The target was the flagellar protein FliT from Planctomycetota.

Target sequence: MQNNTTEVLTDEDARQMTAYLEDLMSRQIQKLQQYDLDAAMRIAEESQSLSEKITQASILSRPGFEEQRDRIQGLYKELCLTIASQRHEVSDKLGQIRTGLRTLGTYAGK

Starting nanobody, with residues numbered sequentially along the chain: QVQLQESGGGLVQAGGSLRLSCAASGNISSFKVMGWYRQAPGKEREFVAAIFSPGVTIYADSVKGRFTISRDNAKNTVYLQMNSLKPEDTAVYYCASEFGDYWGQGTQVTVSS

Modelled complex:
Amino acid sequence: MQNNTTEVLTDEDARQMTAYLEDLMSRQIQKLQQYDLDAAMRIAEESQSLSEKITQASILSRPGFEEQRDRIQGLYKELCLTIASQRHEVSDKLGQIRTGLRTLGTYAGK
Amino acid sequence: QVQLQESGGGLVQAGGSLRLSCAASGNISSFKVMGWYRQAPGKEREFVAAIFSPGVTIYADSVKGRFTISRDNAKNTVYLQMNSLKPEDTAVYYCASEFGDYWGQGTQVTVSS
Repeated sequence: MQNNTTEVLTDEDARQMTAYLEDLMSRQIQKLQQYDLDAAMRIAEESQSLSEKITQASILSRPGFEEQRDRIQGLYKELCLTIASQRHEVSDKLGQIRTGLRTLGTYAGK
Repeated sequence: QVQLQESGGGLVQAGGSLRLSCAASGNISSFKVMGWYRQAPGKEREFVAAIFSPGVTIYADSVKGRFTISRDNAKNTVYLQMNSLKPEDTAVYYCASEFGDYWGQGTQVTVSS
């Protein structure tokens, strides 16, 4: 079986985490476009938790992660646009999703 | 071809503990992320915890500090240690892999007050 290497977060492991975050954000956008806000909020809990870990480990600032950073920033912009296009009574839930991922859209200064 | 089977559910009083296991019939060590999700009656399935292959873990806010996800690649098994259980934790708990591509059949956890 494969070795258990929990001591060091490699670039391969970091790419696994960013790929998973990209998938979660894509599914959040899909649920929002379907007006399934309950599903979007449940996915947001997972994506927010993962984005916190990614931010704390400075993964998106690593050399070689420019494409992942650009894609995630693009997904965040798309999420914000999707939220802004919603014209209904549940704007507070949409705001919570956007706020929980805000750091992903503001990777400036390195 | 991969099958996931949860076990370890049951009836427990509030404040108690349970340990859930998720055994794979295939090579679980090739999965990059494994997770636990739960579904209470009348609700949609919700995220509980996930573990990535290097050991990084994430948790839903409602279970942080009470639940611990772990994996044993040699046994092809993922665990969920649930402490300080509350009636709100009552649900069917599902093990899942790789963006939900594989799901177990679930194990019932019932927390009585």

All structures and binding effects described here were computed by a predictive model, and none was measured in a laboratory.

The first mutant carried V33I in the binder's CDR1. The starting design, which served as the baseline, had no reliable placement on the target, so V33 had no known partners. When V33I was applied, predicted binding went down. The mutant also lacked a reliable placement, leaving no contacts to explain the decline, and V33 stayed.

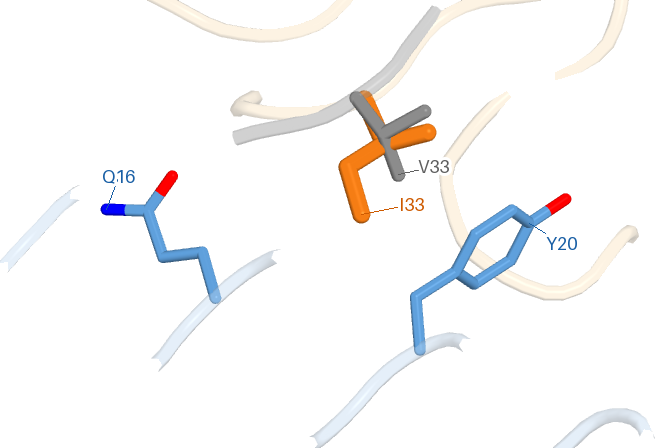
V33I near target Q16 and Y20, with the old side chain in gray, the new one in orange and target residues in blue. Dashes in these pictures mark polar contacts in a single prediction; some don't hold up in repeat predictions, and the text doesn't count them.

The next mutant combined P54F in CDR2 with E98N in CDR3, again at positions with no known partners. With these mutations, the binder was predicted to grip the target far better, and it became the baseline. A defined complex emerged, in which F54 lay against target L9, D13, Q16 and M17, while N98 grazed target Y20 and R27. The phenyl ring plausibly supplied a hydrophobic anchor that proline could not, although this mutant alone could not divide the credit between the mutations.

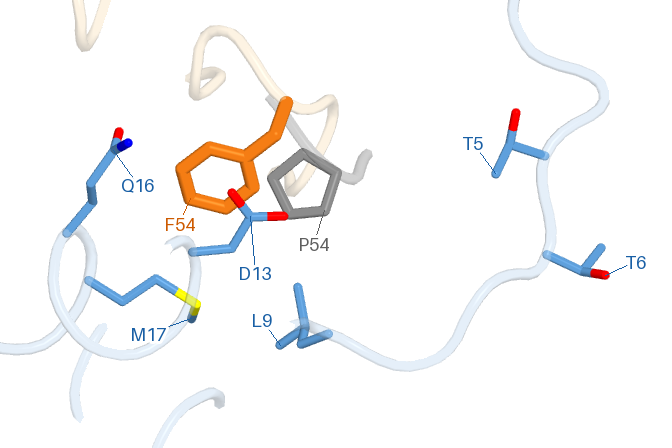
P54F with target L9, D13, Q16 and M17.

F54Y and I58R were then tested together in CDR2. Besides the contacts of F54, this pair affected those of I58, which rested on target S49, L50 and K53. The mutant was likely a far looser binder than the baseline and was dropped. It had no dependable docking position. A hydroxyl beside target L9 and M17, or a positive charge beside target K53, could each have been responsible.

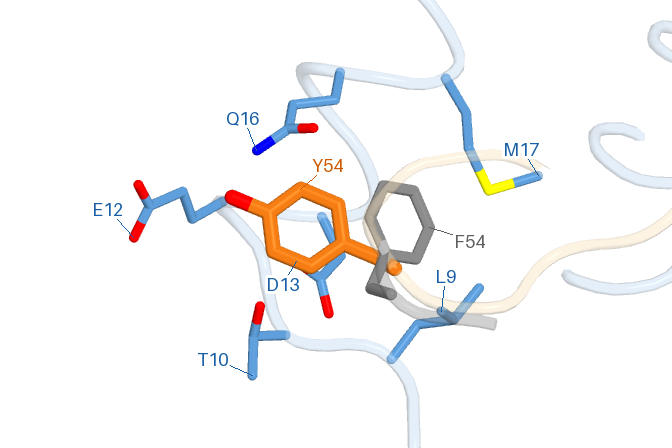
F54Y laid onto the earlier design's pose, near target L9, D13, Q16 and M17.

F52K replaced a CDR2 ring that sat among target M17, Y20 and L50. The F52K mutant was expected to bind much less avidly than the baseline, so F52 stayed. The model could no longer place the binder with confidence. A flexible, charged lysine was probably a poor substitute for a flat ring on this hydrophobic patch.

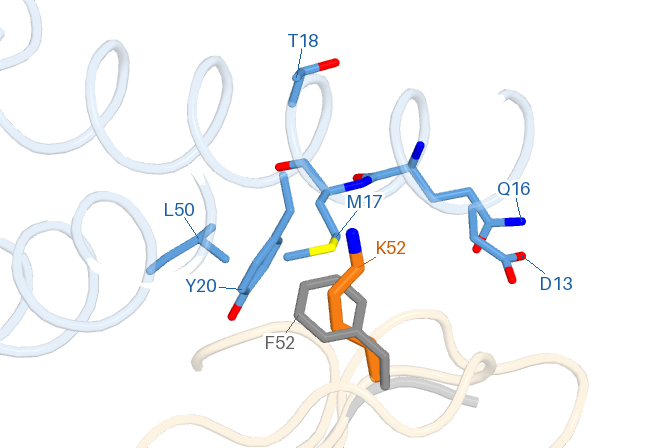
F52K laid onto the earlier design's pose, near target M17, Y20 and L50.

Another CDR2 mutant paired F54R with V56Y. Both original residues touched target M17, and F54 also reached target L9, D13 and Q16. When the pair was applied, predicted binding fell sharply, and neither mutation was kept. No convincing complex formed. Arginine might have disrupted the nonpolar contact, or tyrosine might have crowded the space that valine occupied, but their effects could not be separated.

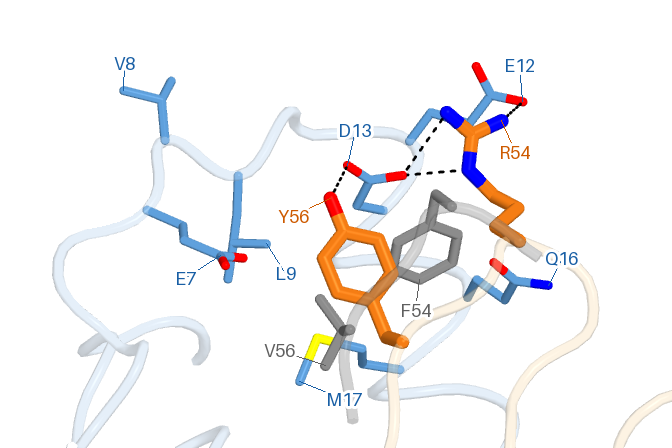
F54R and V56Y near target L9, D13, Q16 and M17.

F52Y was next combined with F54P, which restored the starting proline. These mutations altered both phenylalanines flanking target M17. With them, the binder was predicted to hold the target far less well, and the baseline stood. The binding position again became uncertain. Losing the ring at position 54 was a plausible cause, but so was adding a hydroxyl at position 52.

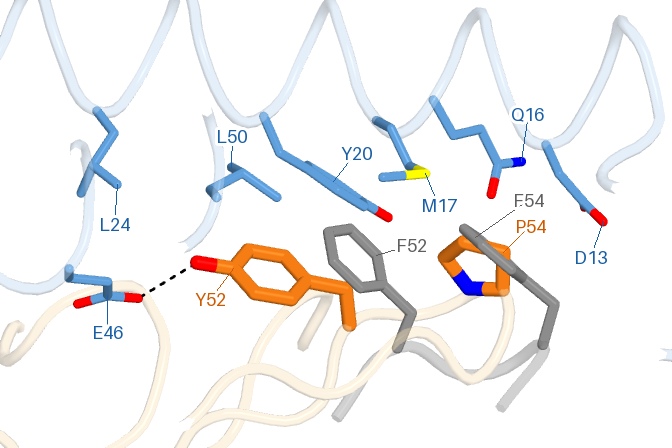
F52Y and F54P near target Q16, M17, Y20 and L50.

V33A shortened the CDR1 side chain that leaned on target Y20. This mutant was likely looser than the baseline and was set aside. A33 still touched Y20, but a lone methyl group presumably covered less of the ring. Since the larger isoleucine had also fared worse, albeit in the starting design, the position seemed to suit valine's particular size.

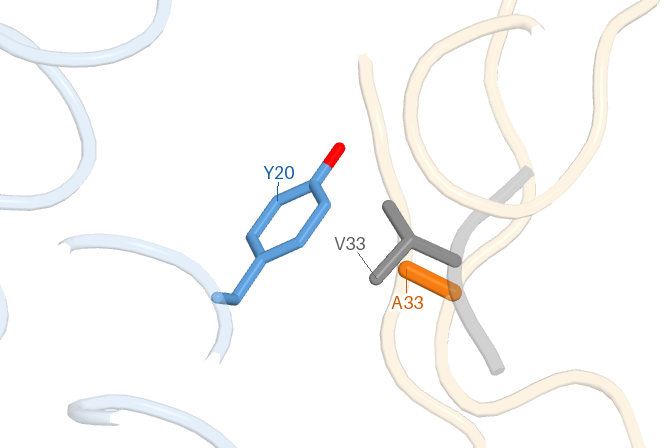
V33A beside target Y20.

S53R lengthened a CDR2 residue that only brushed target Q16. The S53R mutant was expected to bind less avidly than the baseline, and serine was retained. R53 found no lasting partner. Elsewhere, binder T57 lost its backbone hydrogen bond to target K53, and binder D61 moved away from the similarly charged target E52. These changes suggested that a bulky residue between F52 and F54 had shifted how the binder sat.

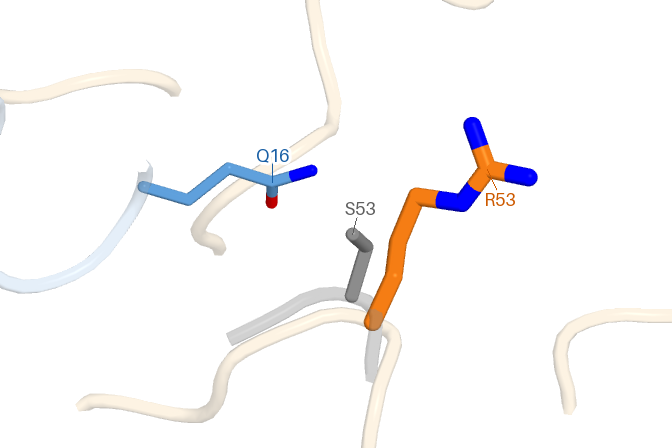
S53R beside target Q16.

V33R returned to the valine that contacted target Y20. When this mutation was applied, predicted binding dropped steeply, so it was discarded. R33 nevertheless touched Y20, hydrogen-bonded to it and formed a salt bridge with target E46. Meanwhile, binder I58 lost contact with target K53 and picked up target E46. Accommodating the long arginine may have displaced CDR2, at a cost that the new polar bonds could not repay.

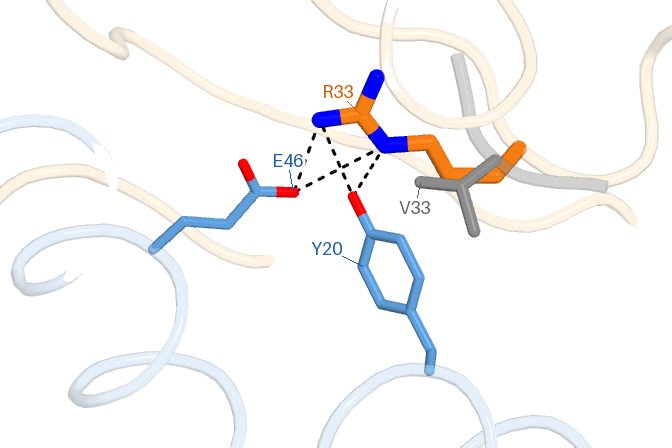
V33R with target Y20 and E46.

F54W enlarged the ring that lay against target L9, D13, Q16 and M17. With F54W, the modelled grip on the target was far worse, and F54 stayed. Tryptophan kept only D13 and M17 as partners. Binder V56 also lost target M17, and binder T57 lost its backbone hydrogen bond to target K53. The larger ring seemed to fit poorly and unsettle its neighbours, so aromatic character alone was not enough.

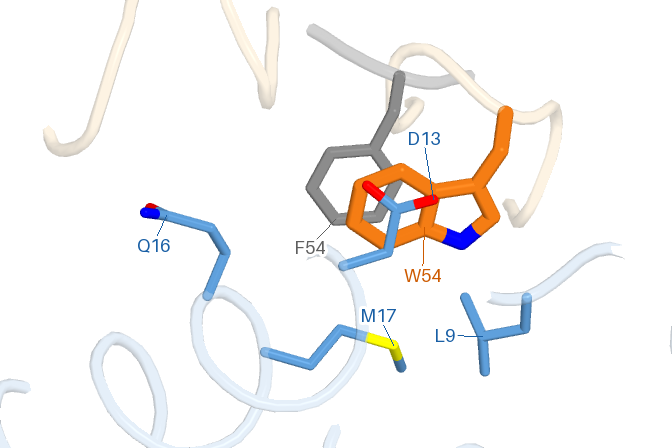
F54W with target L9, D13, Q16 and M17.

D101E added a methylene group to the CDR3 residue that formed a salt bridge with target R27. The mutant was likely a looser binder than the baseline and was not kept. E101 made no persistent contact with the target. Although the charge was unchanged, the longer side chain probably held it in the wrong place for R27.

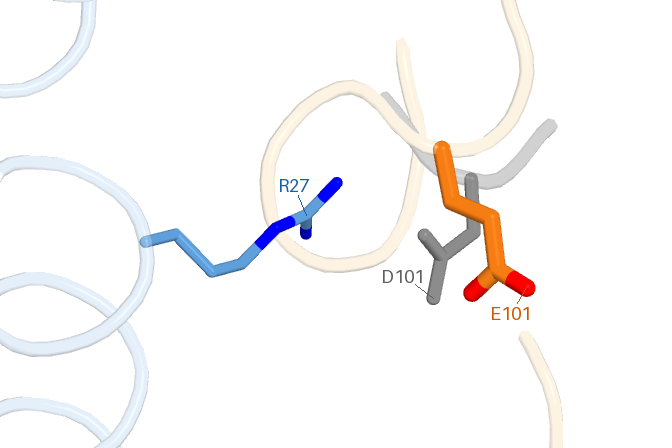
D101E beside target R27.

K32L changed a CDR1 lysine that had no consistent target partner. The K32L mutant was expected to bind more avidly than the baseline and took its place, carrying P54F and E98N forward too. L32 settled against target Q16. Leucine could plausibly cover the nonpolar stretch of that glutamine without bringing a charge to the edge of the interface.

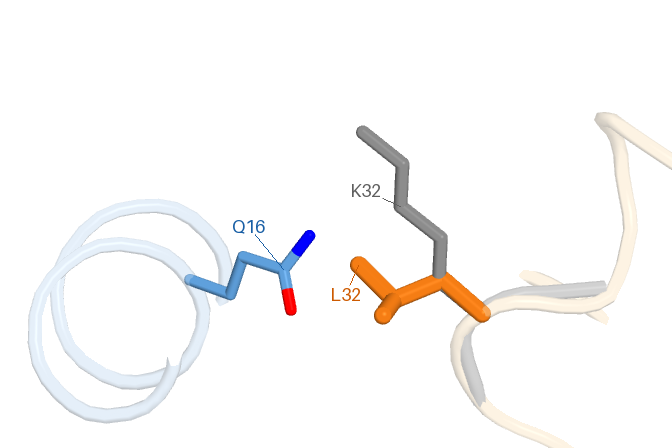
K32L beside target Q16.

On this baseline, F54Y was paired with I58L. F54 still touched target L9, D13, Q16 and M17, and I58 touched target S49, L50 and K53. When both mutations were applied, predicted binding went down sharply, and they were rejected. The binder had no reliable placement. Both mutants containing F54Y had now behaved this way, casting suspicion on the hydroxyl, but each had also changed I58, whose shape might have mattered as much.

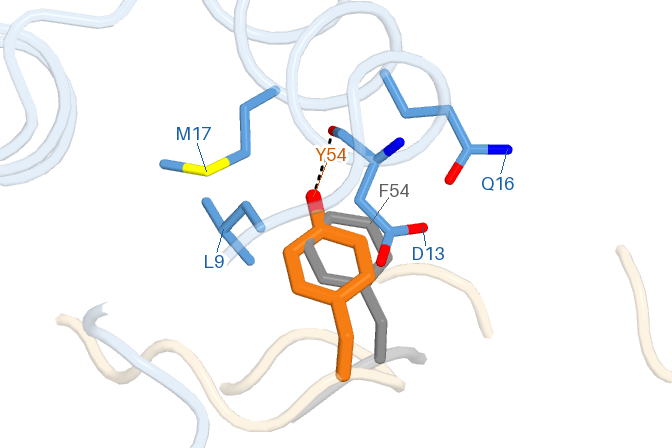
F54Y near target L9, D13, Q16 and M17.

T57Y altered a CDR2 residue whose backbone hydrogen-bonded to target K53. With T57Y, the binder was predicted to grip the target less well, so threonine remained. Y57 preserved that bond, lay against target N4 and hydrogen-bonded to the N4 backbone, while binder V56 gained a contact with target T6. The contacts did not explain the decline, though holding a possibly flexible end of the target in place may have carried a cost.

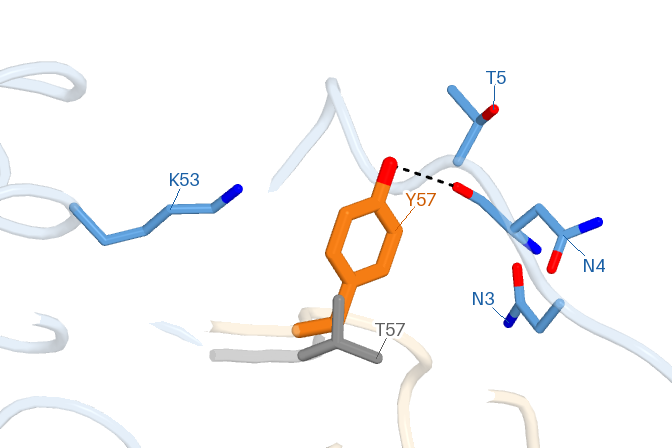
T57Y with target N4 and K53.

F52Y was then tested alone, adding a hydroxyl to the ring among target M17, Y20 and L50. This mutant was likely far looser than the baseline and was discarded. No well-defined complex remained. The patch apparently had no room or partner for a polar tip, and this mutation could have been enough to account for the earlier result with F52Y and F54P.

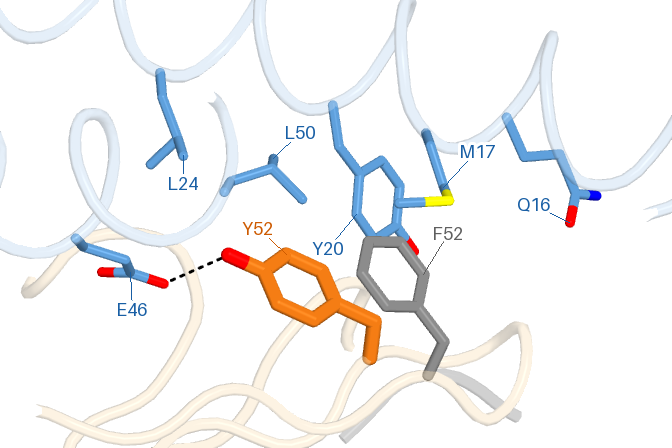
F52Y near target M17, Y20 and L50.

V56S replaced a CDR2 valine that, in this baseline, touched target L9, M17 and K53. The V56S mutant was expected to bind about as well as the baseline, which was left unchanged. S56 hydrogen-bonded to target E7, while binder F54 lost contact with target Q16. The new polar bond may have roughly offset the lost packing, suggesting that position 56 could accept small residues of either kind.

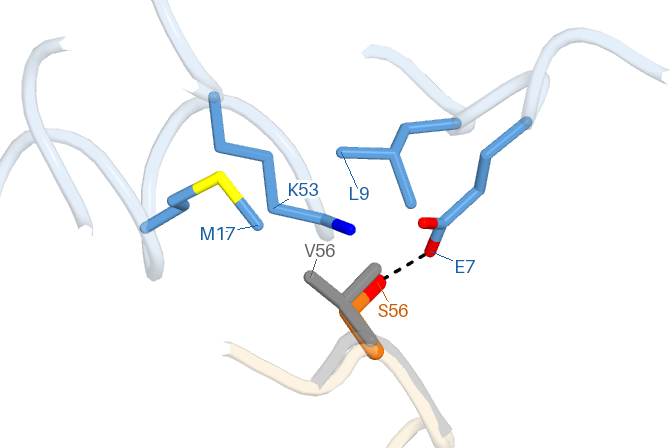
V56S with target E7, L9, M17 and K53.

F99G removed a CDR3 ring that rested on target Y20, D23 and R27. When F99G was applied, predicted binding went up, and the mutant became the baseline. G99 formed a backbone hydrogen bond to target Y20, binder N98 gained one to target R27, and the binder's framework residue Y37 came against target E46. Despite its contacts, the phenylalanine may have propped the surfaces apart, whereas a small, flexible glycine let the loop draw closer.

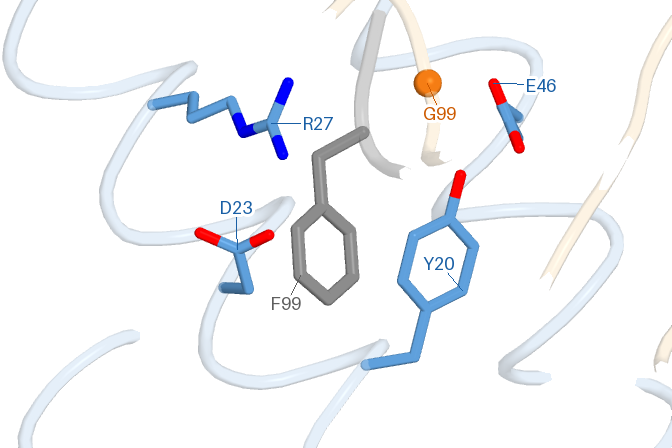
F99G with target Y20, D23, R27 and E46.

F52A removed the CDR2 ring that contacted target M17, Y20 and L50. The F52A mutant was expected to bind far less avidly than the baseline and was not adopted. The model found no dependable position for it. Alanine was nonpolar but probably too small to fill the patch. Together with the lysine and tyrosine mutants, this suggested that the site needed both the bulk and the nonpolar surface of phenylalanine.

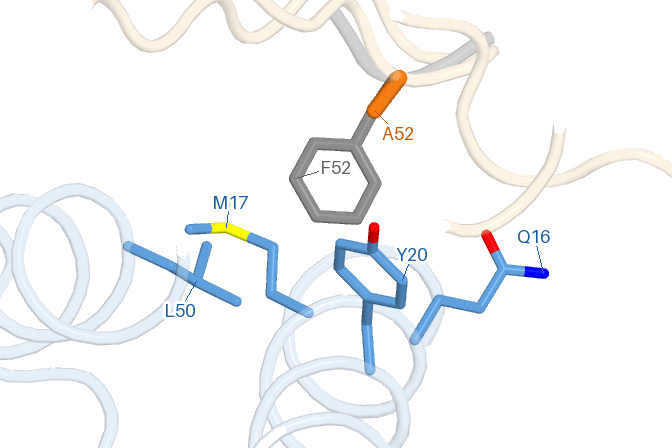
F52A near target M17, Y20 and L50.

The best design overall carried K32L, P54F, E98N and F99G. It was predicted to bind far better than the starting nanobody, with a confidently modelled interface.

Final sequence: QVQLQESGGGLVQAGGSLRLSCAASGNISSFLVMGWYRQAPGKEREFVAAIFSFGVTIYADSVKGRFTISRDNAKNTVYLQMNSLKPEDTAVYYCASNGGDYWGQGTQVTVSS

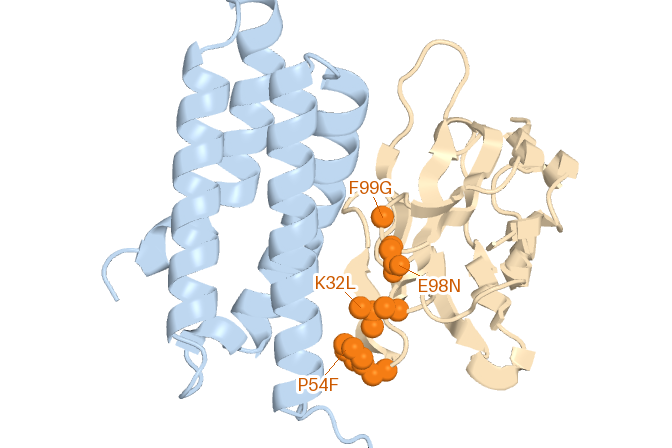
The final complex, with the target in pale blue, the binder in pale orange and side chains that differ from the start as orange spheres.

Overall, the predictions favored a closely fitted hydrophobic centre on the target's helical surface. Binder F52 covered target M17, Y20 and L50, and binder F54 covered target D13, Q16 and M17, with phenylalanine preferred over every alternative tried at both positions. Around them, the model favored leucine at binder position 32 against target Q16, valine at 33 against target Y20, serine over arginine at 53, and valine or serine at 56. Binder I58 lay along target S49, L50 and K53, although it was never mutated alone.

In CDR3, the predictions favored short side chains and an accessible backbone: glycine at 99 to approach target Y20, and aspartate at 101 to pair with target R27, which the backbone of N98 also engaged. Further support came from backbone hydrogen bonds joining binder T57 to target K53 and binder Y59 to target S49. The untested framework contributed too, with binder Y37, R45, F47 and W103 spread over target R42, E45 and E46, and binder K64 paired with target E52.

The predictions disfavored a charge, a hydroxyl or a loss of bulk at binder position 52, and larger side chains at 33, 53, 54, 57 and 101. Extra contacts did not by themselves improve modelled binding, which tended to be best when CDR2 stayed seated and CDR3 could approach the target closely.